# Design review of a minibinder against a Eucalyptus TIR domain protein

The target was a TIR domain-containing protein from Eucalyptus grandis.

Target sequence: MSEAKIIEDIVKKISELKMYDVLLSFRGKDVREYFVKGLNEALAQKGIKTFMDSENLLMGQDFPSKLKEAIEQSRMYVVVFSENYAESWWCLKELVQIQGEKNRTKQLLPIFYKVAPGEVRGQNPREVTGKKQSYEKALTDHESEFGKRKVKKWKEALSKAANVNGIHLHDGNMHGCIPRIVKEIEKMMQRIE

Starting binder sequence: MKKKEEKIYRFRIGGRNIKLTLKELLKMIEEMIENLKKRRRKVRESEKKGGNPETKPPLEKRIKRIEKAIKEFEKDKEAIKKFIEKHKRR

Here is the predicted structure of the unmutated complex.
């Protein structure tokens, strides 16, 4: 085996060991303590390597390159759509990148955490009974800061993700659904192999 | 004439262009070994918690996988050191 081939094989092995199995995209204020920590722990117990600290990258100085790297080094994506997900321009930017050309063949699992897919698509009033719709309001607020063109891309990314078959979580069922979510992730991981 | 410059290896992995020297690769291998040793310590520490065996993989199996990976990277480290020494003589 040539020297160059030996070196290439080592670099491939290092690359594979740095891969995340799952990147978790979520609004920390809404779901970190009550749901995402538990999901992350359950995934870890199955040997599934997760990336869940994208909001902490916002505090770092190499933020854009570290986000792109984490997304590219993840085998699949789990997006937790919660009431205030769209308030975070960071989550919206992440969602656009998750669905970018380099990641187009990777699987995405939406989790609708106390929100309906229609709400995520920006189709407000009848999709979430008794809840004040926040997605449409958040995107309207973002237009004044980021411009209509960028917000249009965010709306398209939300709509595309909301049309993927996902898991729907309702009040009083959050923790009990974690085993089912983990099982679905395992099934999707088998299809990647 | 290029006695100061290290040989640069170039690859395409997953559609990315990767460029590195042997010294850079050696450093990456050493970092992987250290990270695996840290992981082994964390797995051993979790053994003390006692858990539901049904929900956790056996800790011995996880440790064995980590140790196999460490052993493989130690071999890789020695191979890269030999390549570095070979290029010094030339």
């Amino acid at each position: 085996m040539s020297e160059a081939k030996i070196i290439e094989d080592i670099v491939k092995k290092i690359s594979e060991l740095k891969m995340y199995d799952v990147l978790l995209s979520f609004r920390g204020k809404d779901v970190r303590e009550y749901f995402v920590k538990g999901l992350n722990e359950a995934l870890a117990q199955k040997g599934i390597k997760t990336f869940m600290d994208s909001e902490n990258l916002l505090m770092g100085q190499d933020f854009p390159s570290k986000l792109k790297e984490a997304i590219e080094q993840s085998r699949m994506y789990v997006v937790v759509f919660s009431e205030n997900y769209a308030e975070s321009w960071w989550c919206l930017k992440e969602l656009v990148q998750i669905q970018g050309e380099k990641n187009r063949t990777k699987q995405l699992l939406p989790i609708f955490y106390k929100v309906a897919p229609g709400e995520v698509r920006g189709q407000n009033p009848r999709e979430v009974t008794g809840k004040k719709q926040s997605y449409e309001k958040a995107l309207t607020d973002h237009e004044s800061e980021f411009g209509k063109r960028k917000v249009k891309k965010w709306k398209e990314a939300l709509s595309k993700a909301a049309n993927v078959n996902g898991i729907h979580l309702h009040d009083g069922n959050m923790h009990g659904c974690i085993p089912r979510i983990v099982k679905e992730i395992e099934k999707m991981m088998q299809r990647i192999e | 004439m290029k006695k100061k410059e290290e040989k640069i290896y170039r690859f395409r992995i997953g559609g990315r262009n990767i460029k590195l020297t042997l010294k850079e690769l050696l450093k990456m291998i050493e970092e992987m070994i250290e990270n695996l040793k840290k992981r082994r310590r964390k797995v051993r520490e979790s053994e003390k918690k006692g858990g539901n065996p049904e929900t956790k993989p056996p800790l011995e199996k996880r440790i064995k996988r980590i140790e196999k990976a460490i052993k493989e990277f130690e071999k890789d480290k020695e191979a890269i050191k030999k390549f570095i020494e070979k290029h010094k003589r030339r």

All structures and binding effects described here came from computation, not from measurement.

## The binder's first strand and two helices

The first mutant changed binder methionine 1 to serine, tyrosine 9 to phenylalanine and threonine 55 to asparagine, and predicted affinity held steady. On the first strand, Phe9 still lay against target Ile7 but lacked the hydroxyl that had hydrogen-bonded to target Glu3. On the second helix, Asn55 lost threonine's faint contact with target Gln45, while loop residue 1 engaged the target in neither form. The starting design remained the current lead.

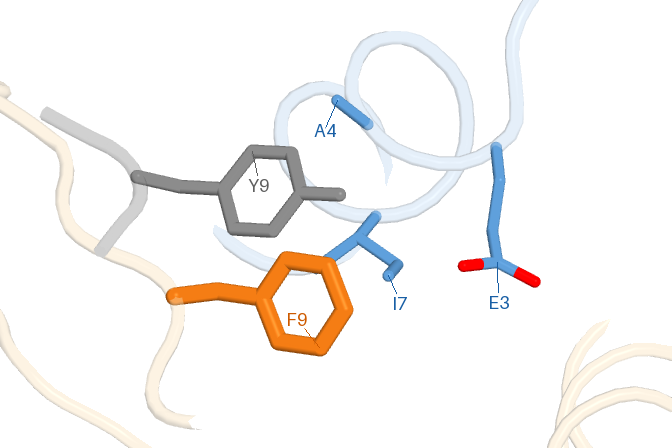
Tyrosine 9 to phenylalanine, with the old side chain in gray, the new one in orange, and target Glu3, Ala4 and Ile7 in blue. Only one of the repeated predictions is pictured each time, with dashes for its possible hydrogen bonds; the text counts only contacts that most of the models share.

Changing lysine 42 to tryptophan, arginine 62 to lysine and phenylalanine 73 to leucine produced a mutant that matched the current lead in silico. Binder Trp42 reached target Ala44 and binder Lys62 met target Gly47, both new contacts. However, the smaller Leu73 touched only target Leu17, whereas phenylalanine had also covered Lys13 and Ile14. Gains and losses may have cancelled, and the edits were set aside.

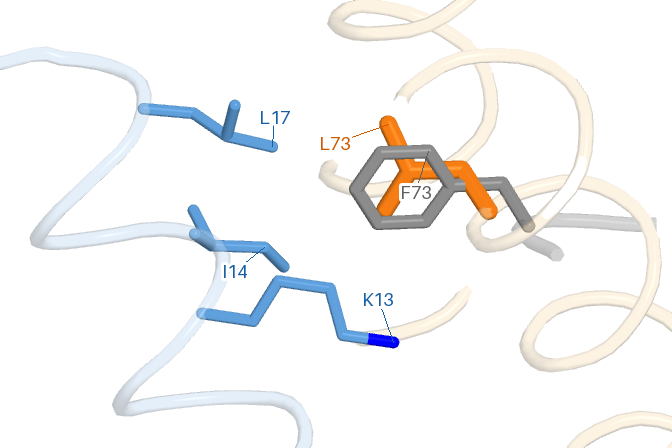
Phenylalanine 73 to leucine, beside target Lys13, Ile14 and Leu17.

Valine 43 to tyrosine, on the binder's first helix, left predicted affinity about where it was. Neither side chain made lasting contact with the target, and valine stayed.

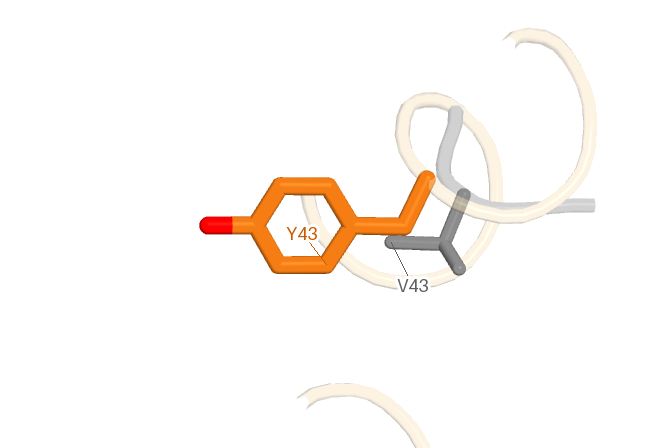
Valine 43 to tyrosine, with no target residue near enough to be drawn.

A mutant combining leucine 25 to glutamate, methionine 28 to leucine and phenylalanine 73 to tryptophan underperformed the current lead in silico. Binder Leu25 had rested on target Ile7 and Val11, but Glu25 lay against target Ile14 in a shifted pose. Binder Leu28 and Trp73 kept their predecessors' partners. Although some contacts formed elsewhere, binder Tyr9 lost target Glu3 and Ile7, and binder Ile18 lost target Val11.

Placing a carboxylate against a hydrophobic surface was a plausible cause, since a charge is costly to strip of water. The bulkier Trp73 or the branched Leu28 could also have contributed, and none of the three was kept.

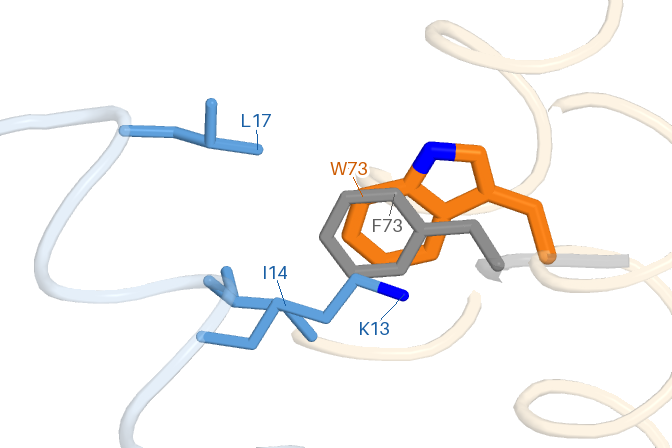
Phenylalanine 73 to tryptophan, beside target Lys13, Ile14 and Leu17.

## The target segment from Ala44 to Lys49

With lysine 42 to tryptophan, threonine 55 to asparagine and proline 58 to isoleucine made together, predicted affinity rose sharply. Binder Lys42 had lacked a stable partner, whereas the broad indole of Trp42 spread across target Ala44, Gly47, Ile48 and Lys49. Where threonine had only grazed target Gln45, binder Asn55 hydrogen-bonded to that residue's backbone and to target Lys46. Binder Ile58 also leaned on Lys46, which proline had not done.

Nearby, binder Leu36 gained contact with target Leu17, and binder Arg39 formed a salt bridge to target Asp21 and a hydrogen bond to the backbone of target Met19. Trp42 and Asn55 had each appeared earlier in mutants that brought no gain, so removing a proline from the second helix may have helped them settle. That edit was never tested alone, however, and the credit belonged to the combination. This mutant became the current lead.

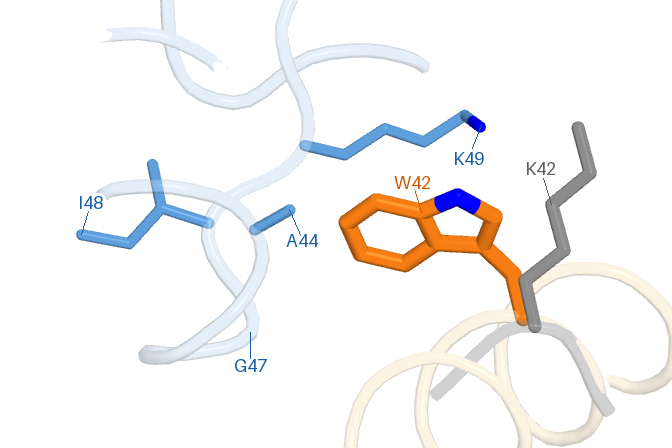
Lysine 42 to tryptophan, with the old binder laid onto the new pose, beside target Ala44, Gly47, Ile48 and Lys49.

## The target's N-terminal helix

Leucine 25 to methionine made no appreciable difference to predicted affinity. In the current lead, binder Leu25 touched only target Ile7, and the longer, flexible methionine also reached target Ile10 and Val11. Either nonpolar side chain apparently suited this surface, and leucine was retained.

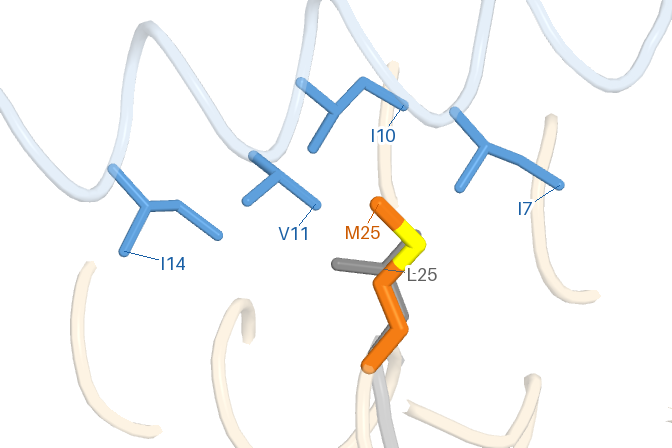
Leucine 25 to methionine, beside target Ile7, Ile10, Val11 and Ile14.

The isoleucine 80 to valine mutant performed on a par with the current lead in silico. Ile80, on the binder's second helix, had sat against target Ile10, which valine, shorter by a carbon, only brushed. The looser fit seemed tolerable, but the edit was not adopted.

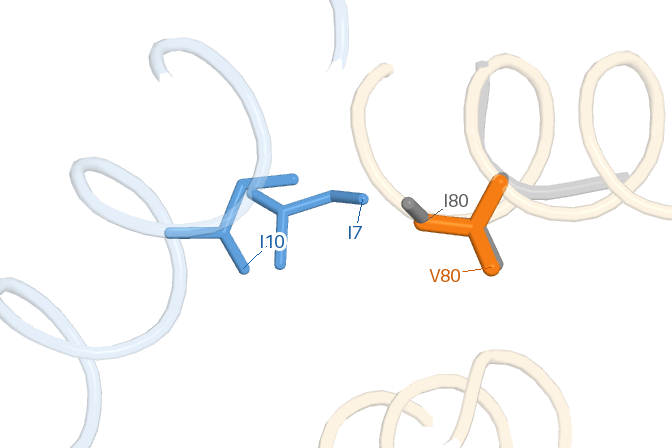
Isoleucine 80 to valine, near target Ile7 and Ile10.

Predicted affinity also stayed level after glutamate 72 to tyrosine. Binder Glu72 had formed a salt bridge with target Lys13 in the starting design but hardly reached it in the current lead, so there was probably little to lose. Tyrosine found no partner of its own and was dropped.

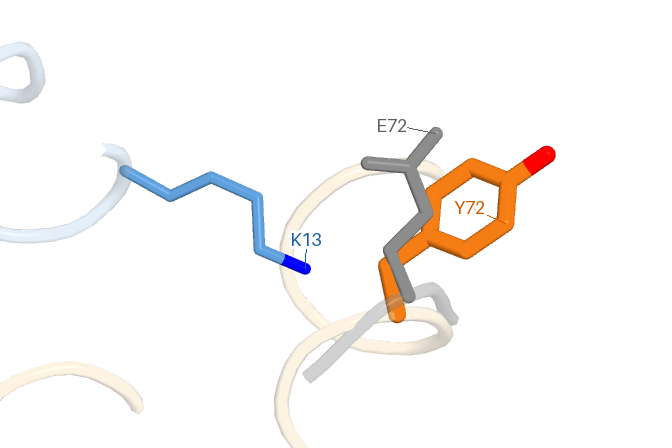
Glutamate 72 to tyrosine, near target Lys13.

## The helix end and loop around target Gly47

When tryptophan 42 was changed to glutamate, predicted affinity fell steeply. Binder Glu42 made a salt bridge with target Lys49 but gave up the ring's coverage of target Ala44, Gly47 and Ile48. Binder Leu36 also lost target Leu17, and binder Arg39 moved its hydrogen bond from the backbone of target Met19 to that of Gly47. This single edit indicated that the current lead depended on Trp42, probably because an ion pair competing with water could not replace a broad nonpolar contact. Tryptophan stayed.

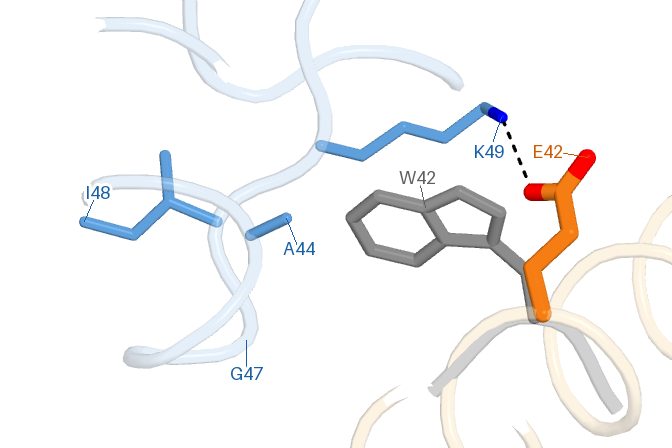
Tryptophan 42 to glutamate, beside target Ala44, Gly47, Ile48 and Lys49.

Arginine 62 to lysine, this time alone, outperformed the current lead in silico. From the binder's second helix, both side chains lay against target Gly47, but lysine lacked arginine's hydrogen bond to the backbone of target Lys46. The links from binder Leu36 to target Leu17 and from binder Arg39 to target Met19 disappeared too, so the contacts did not explain the gain. The mutant became the current lead.

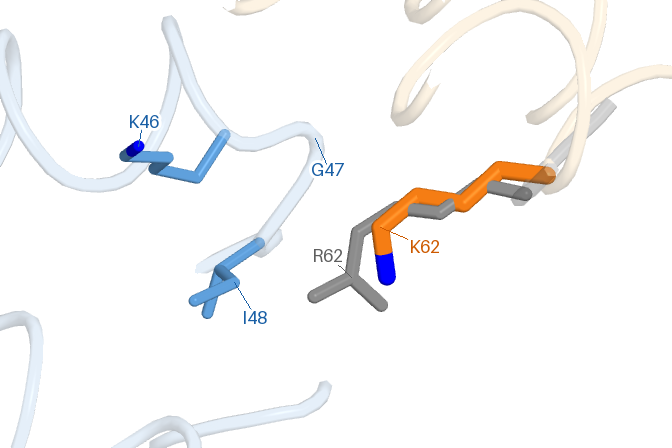
Arginine 62 to lysine, beside target Lys46, Gly47 and Ile48.

Predicted affinity rose with serine 46 to isoleucine. Binder Ser46, a helical turn beyond Trp42, had only skimmed target Ala44, while isoleucine fitted against both Ala44 and Gln45 at the end of a target helix. The larger nonpolar side chain probably extended the patch covered by the tryptophan. The edit was carried into the current lead.

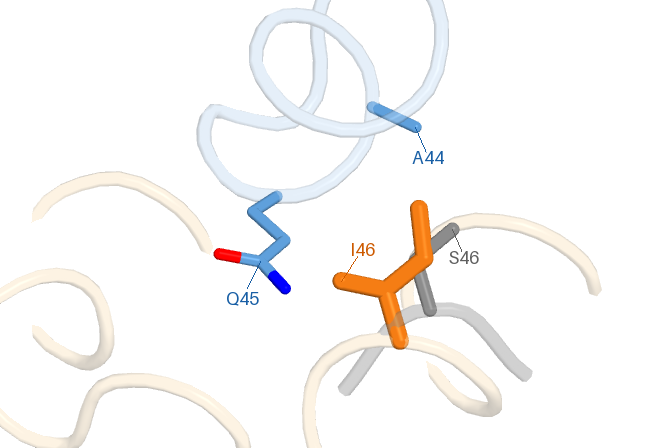
Serine 46 to isoleucine, beside target Ala44 and Gln45.

## The binder's loops and the rim of the interface

A mutant with glutamate 5 to proline, glycine 50 to asparagine and alanine 69 to glutamine roughly tied with the current lead in silico. None of the original residues had held a contact with the target. Asn50, in a binder loop, now hydrogen-bonded to the backbone and side chain of target Gln45, binder Gln69 grazed target Leu17, and binder Pro5 remained unengaged. The edits were not kept.

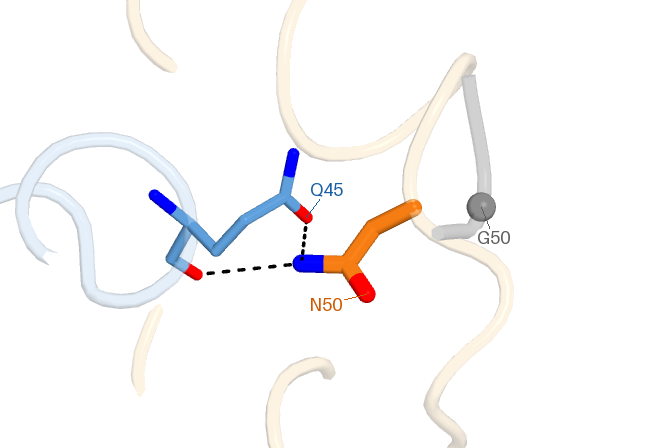
Glycine 50 to asparagine in the combined mutant, beside target Gln45.

On its own, glycine 50 to asparagine left predicted affinity essentially unchanged. Unlike glycine, the asparagine bonded to the backbone of target Gln45, but that may merely have replaced a hydrogen bond to water. The current lead kept glycine.

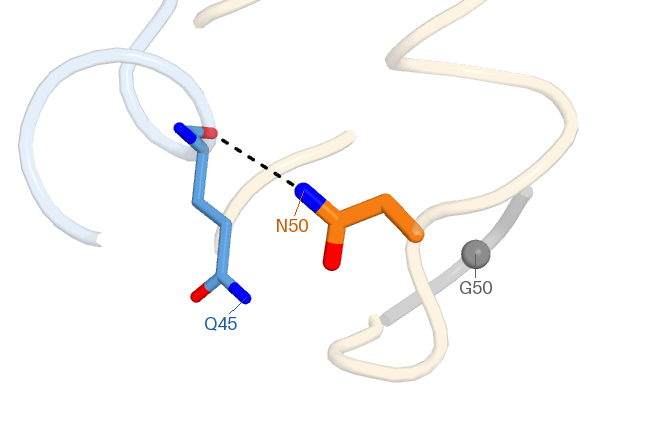
Glycine 50 to asparagine as a single edit, beside target Gln45.

Glutamate 5 to proline alone was neutral in silico. This binder loop position had no persistent target partner before or after, and the edit was left out.

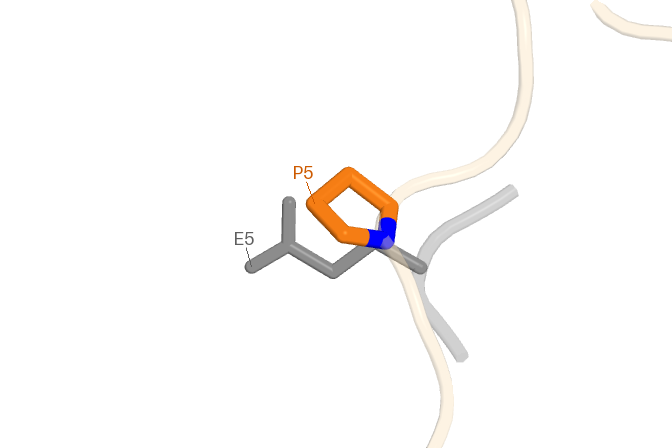
Glutamate 5 to proline, with no target residue near enough to be drawn.

For alanine 69 to glutamine alone, predicted affinity scarcely moved. The longer side chain reached from the binder's second helix to target Leu17, which alanine had not, but the touch was apparently too light to matter. Alanine stayed.

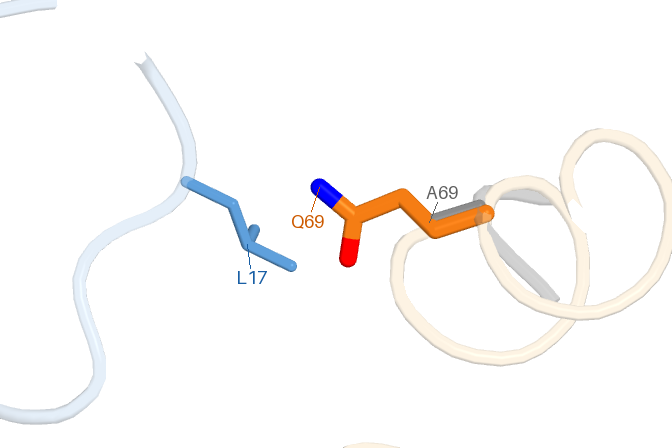
Alanine 69 to glutamine, near target Leu17.

Valine 43 to tyrosine, repeated on the current lead, performed no better or worse in silico. This time the ring rested on target Gly47, where valine had no stable contact. The added contact brought no evident benefit, and the edit was not retained.

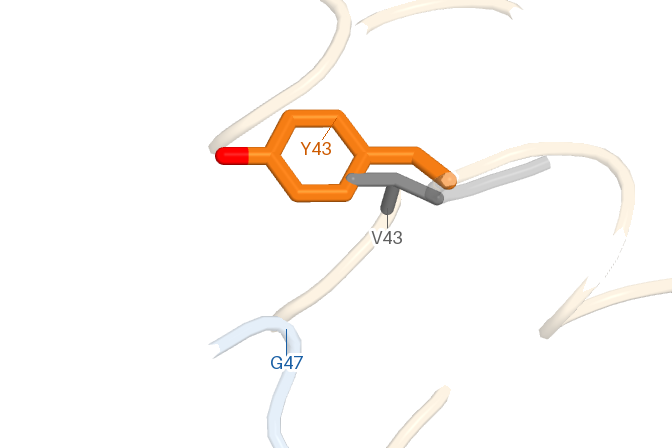
Valine 43 to tyrosine, beside target Gly47.

Tyrosine 9 to phenylalanine, now alone, kept predicted affinity level. As in the first mutant, the ring stayed on target Ile7 while the hydrogen bond to target Glu3 vanished, suggesting that the hydroxyl was dispensable. The current lead kept tyrosine.

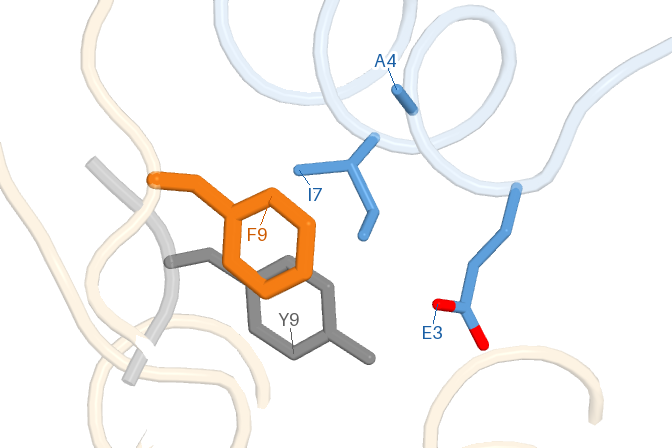
Tyrosine 9 to phenylalanine, beside target Glu3, Ala4 and Ile7.

## The whole interface

The best design carried lysine 42 to tryptophan, serine 46 to isoleucine, threonine 55 to asparagine, proline 58 to isoleucine and arginine 62 to lysine. It far outperformed the starting design in silico, and its interface was predicted with confidence.

Final binder sequence: MKKKEEKIYRFRIGGRNIKLTLKELLKMIEEMIENLKKRRRWVREIEKKGGNPENKPILEKKIKRIEKAIKEFEKDKEAIKKFIEKHKRR

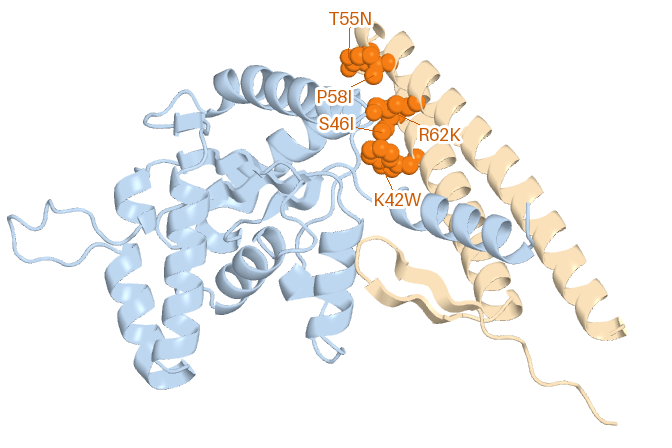
The final complex, with the target in pale blue, the binder in pale orange and the side chains that differ from the start as orange spheres.

The predictions favored a binder that covered two target surfaces. The first was the hydrophobic stripe of Ile7, Ile10, Val11, Ile14 and Leu17, along and just beyond the N-terminal helix. The binder met it with aromatic rings at positions 9, 11, 73 and 83 and aliphatic side chains or methionine at 13, 18, 22, 25, 28, 29, 32 and 80. At its margins, binder Asp76 paired with target Lys13, and binder His87 with target Glu3. Conservative edits along this stripe were tolerated, but none raised predicted affinity.

The second surface ran from target Ala44 to Lys49, and every predicted gain came from edits facing it. The favored binder had a broad aromatic side chain at 42, a branched nonpolar one at 46 and lysine rather than arginine at 62, with Arg39 bridging to target Asp21 alongside. Hydrogen-bonding Asn55 and Ile58 in place of proline were supported only as part of a combination, and in the final model binder Leu59, rather than Ile58, lay against target Lys46.

The predictions argued against trading nonpolar coverage for a negative charge, clearly at binder position 42 and tentatively at 25. Extra hydrogen bonds and light contacts at the rim made little difference. What they favored was keeping the cover over the target's helical stripe hydrophobic while fitting large nonpolar side chains closely around target Ala44.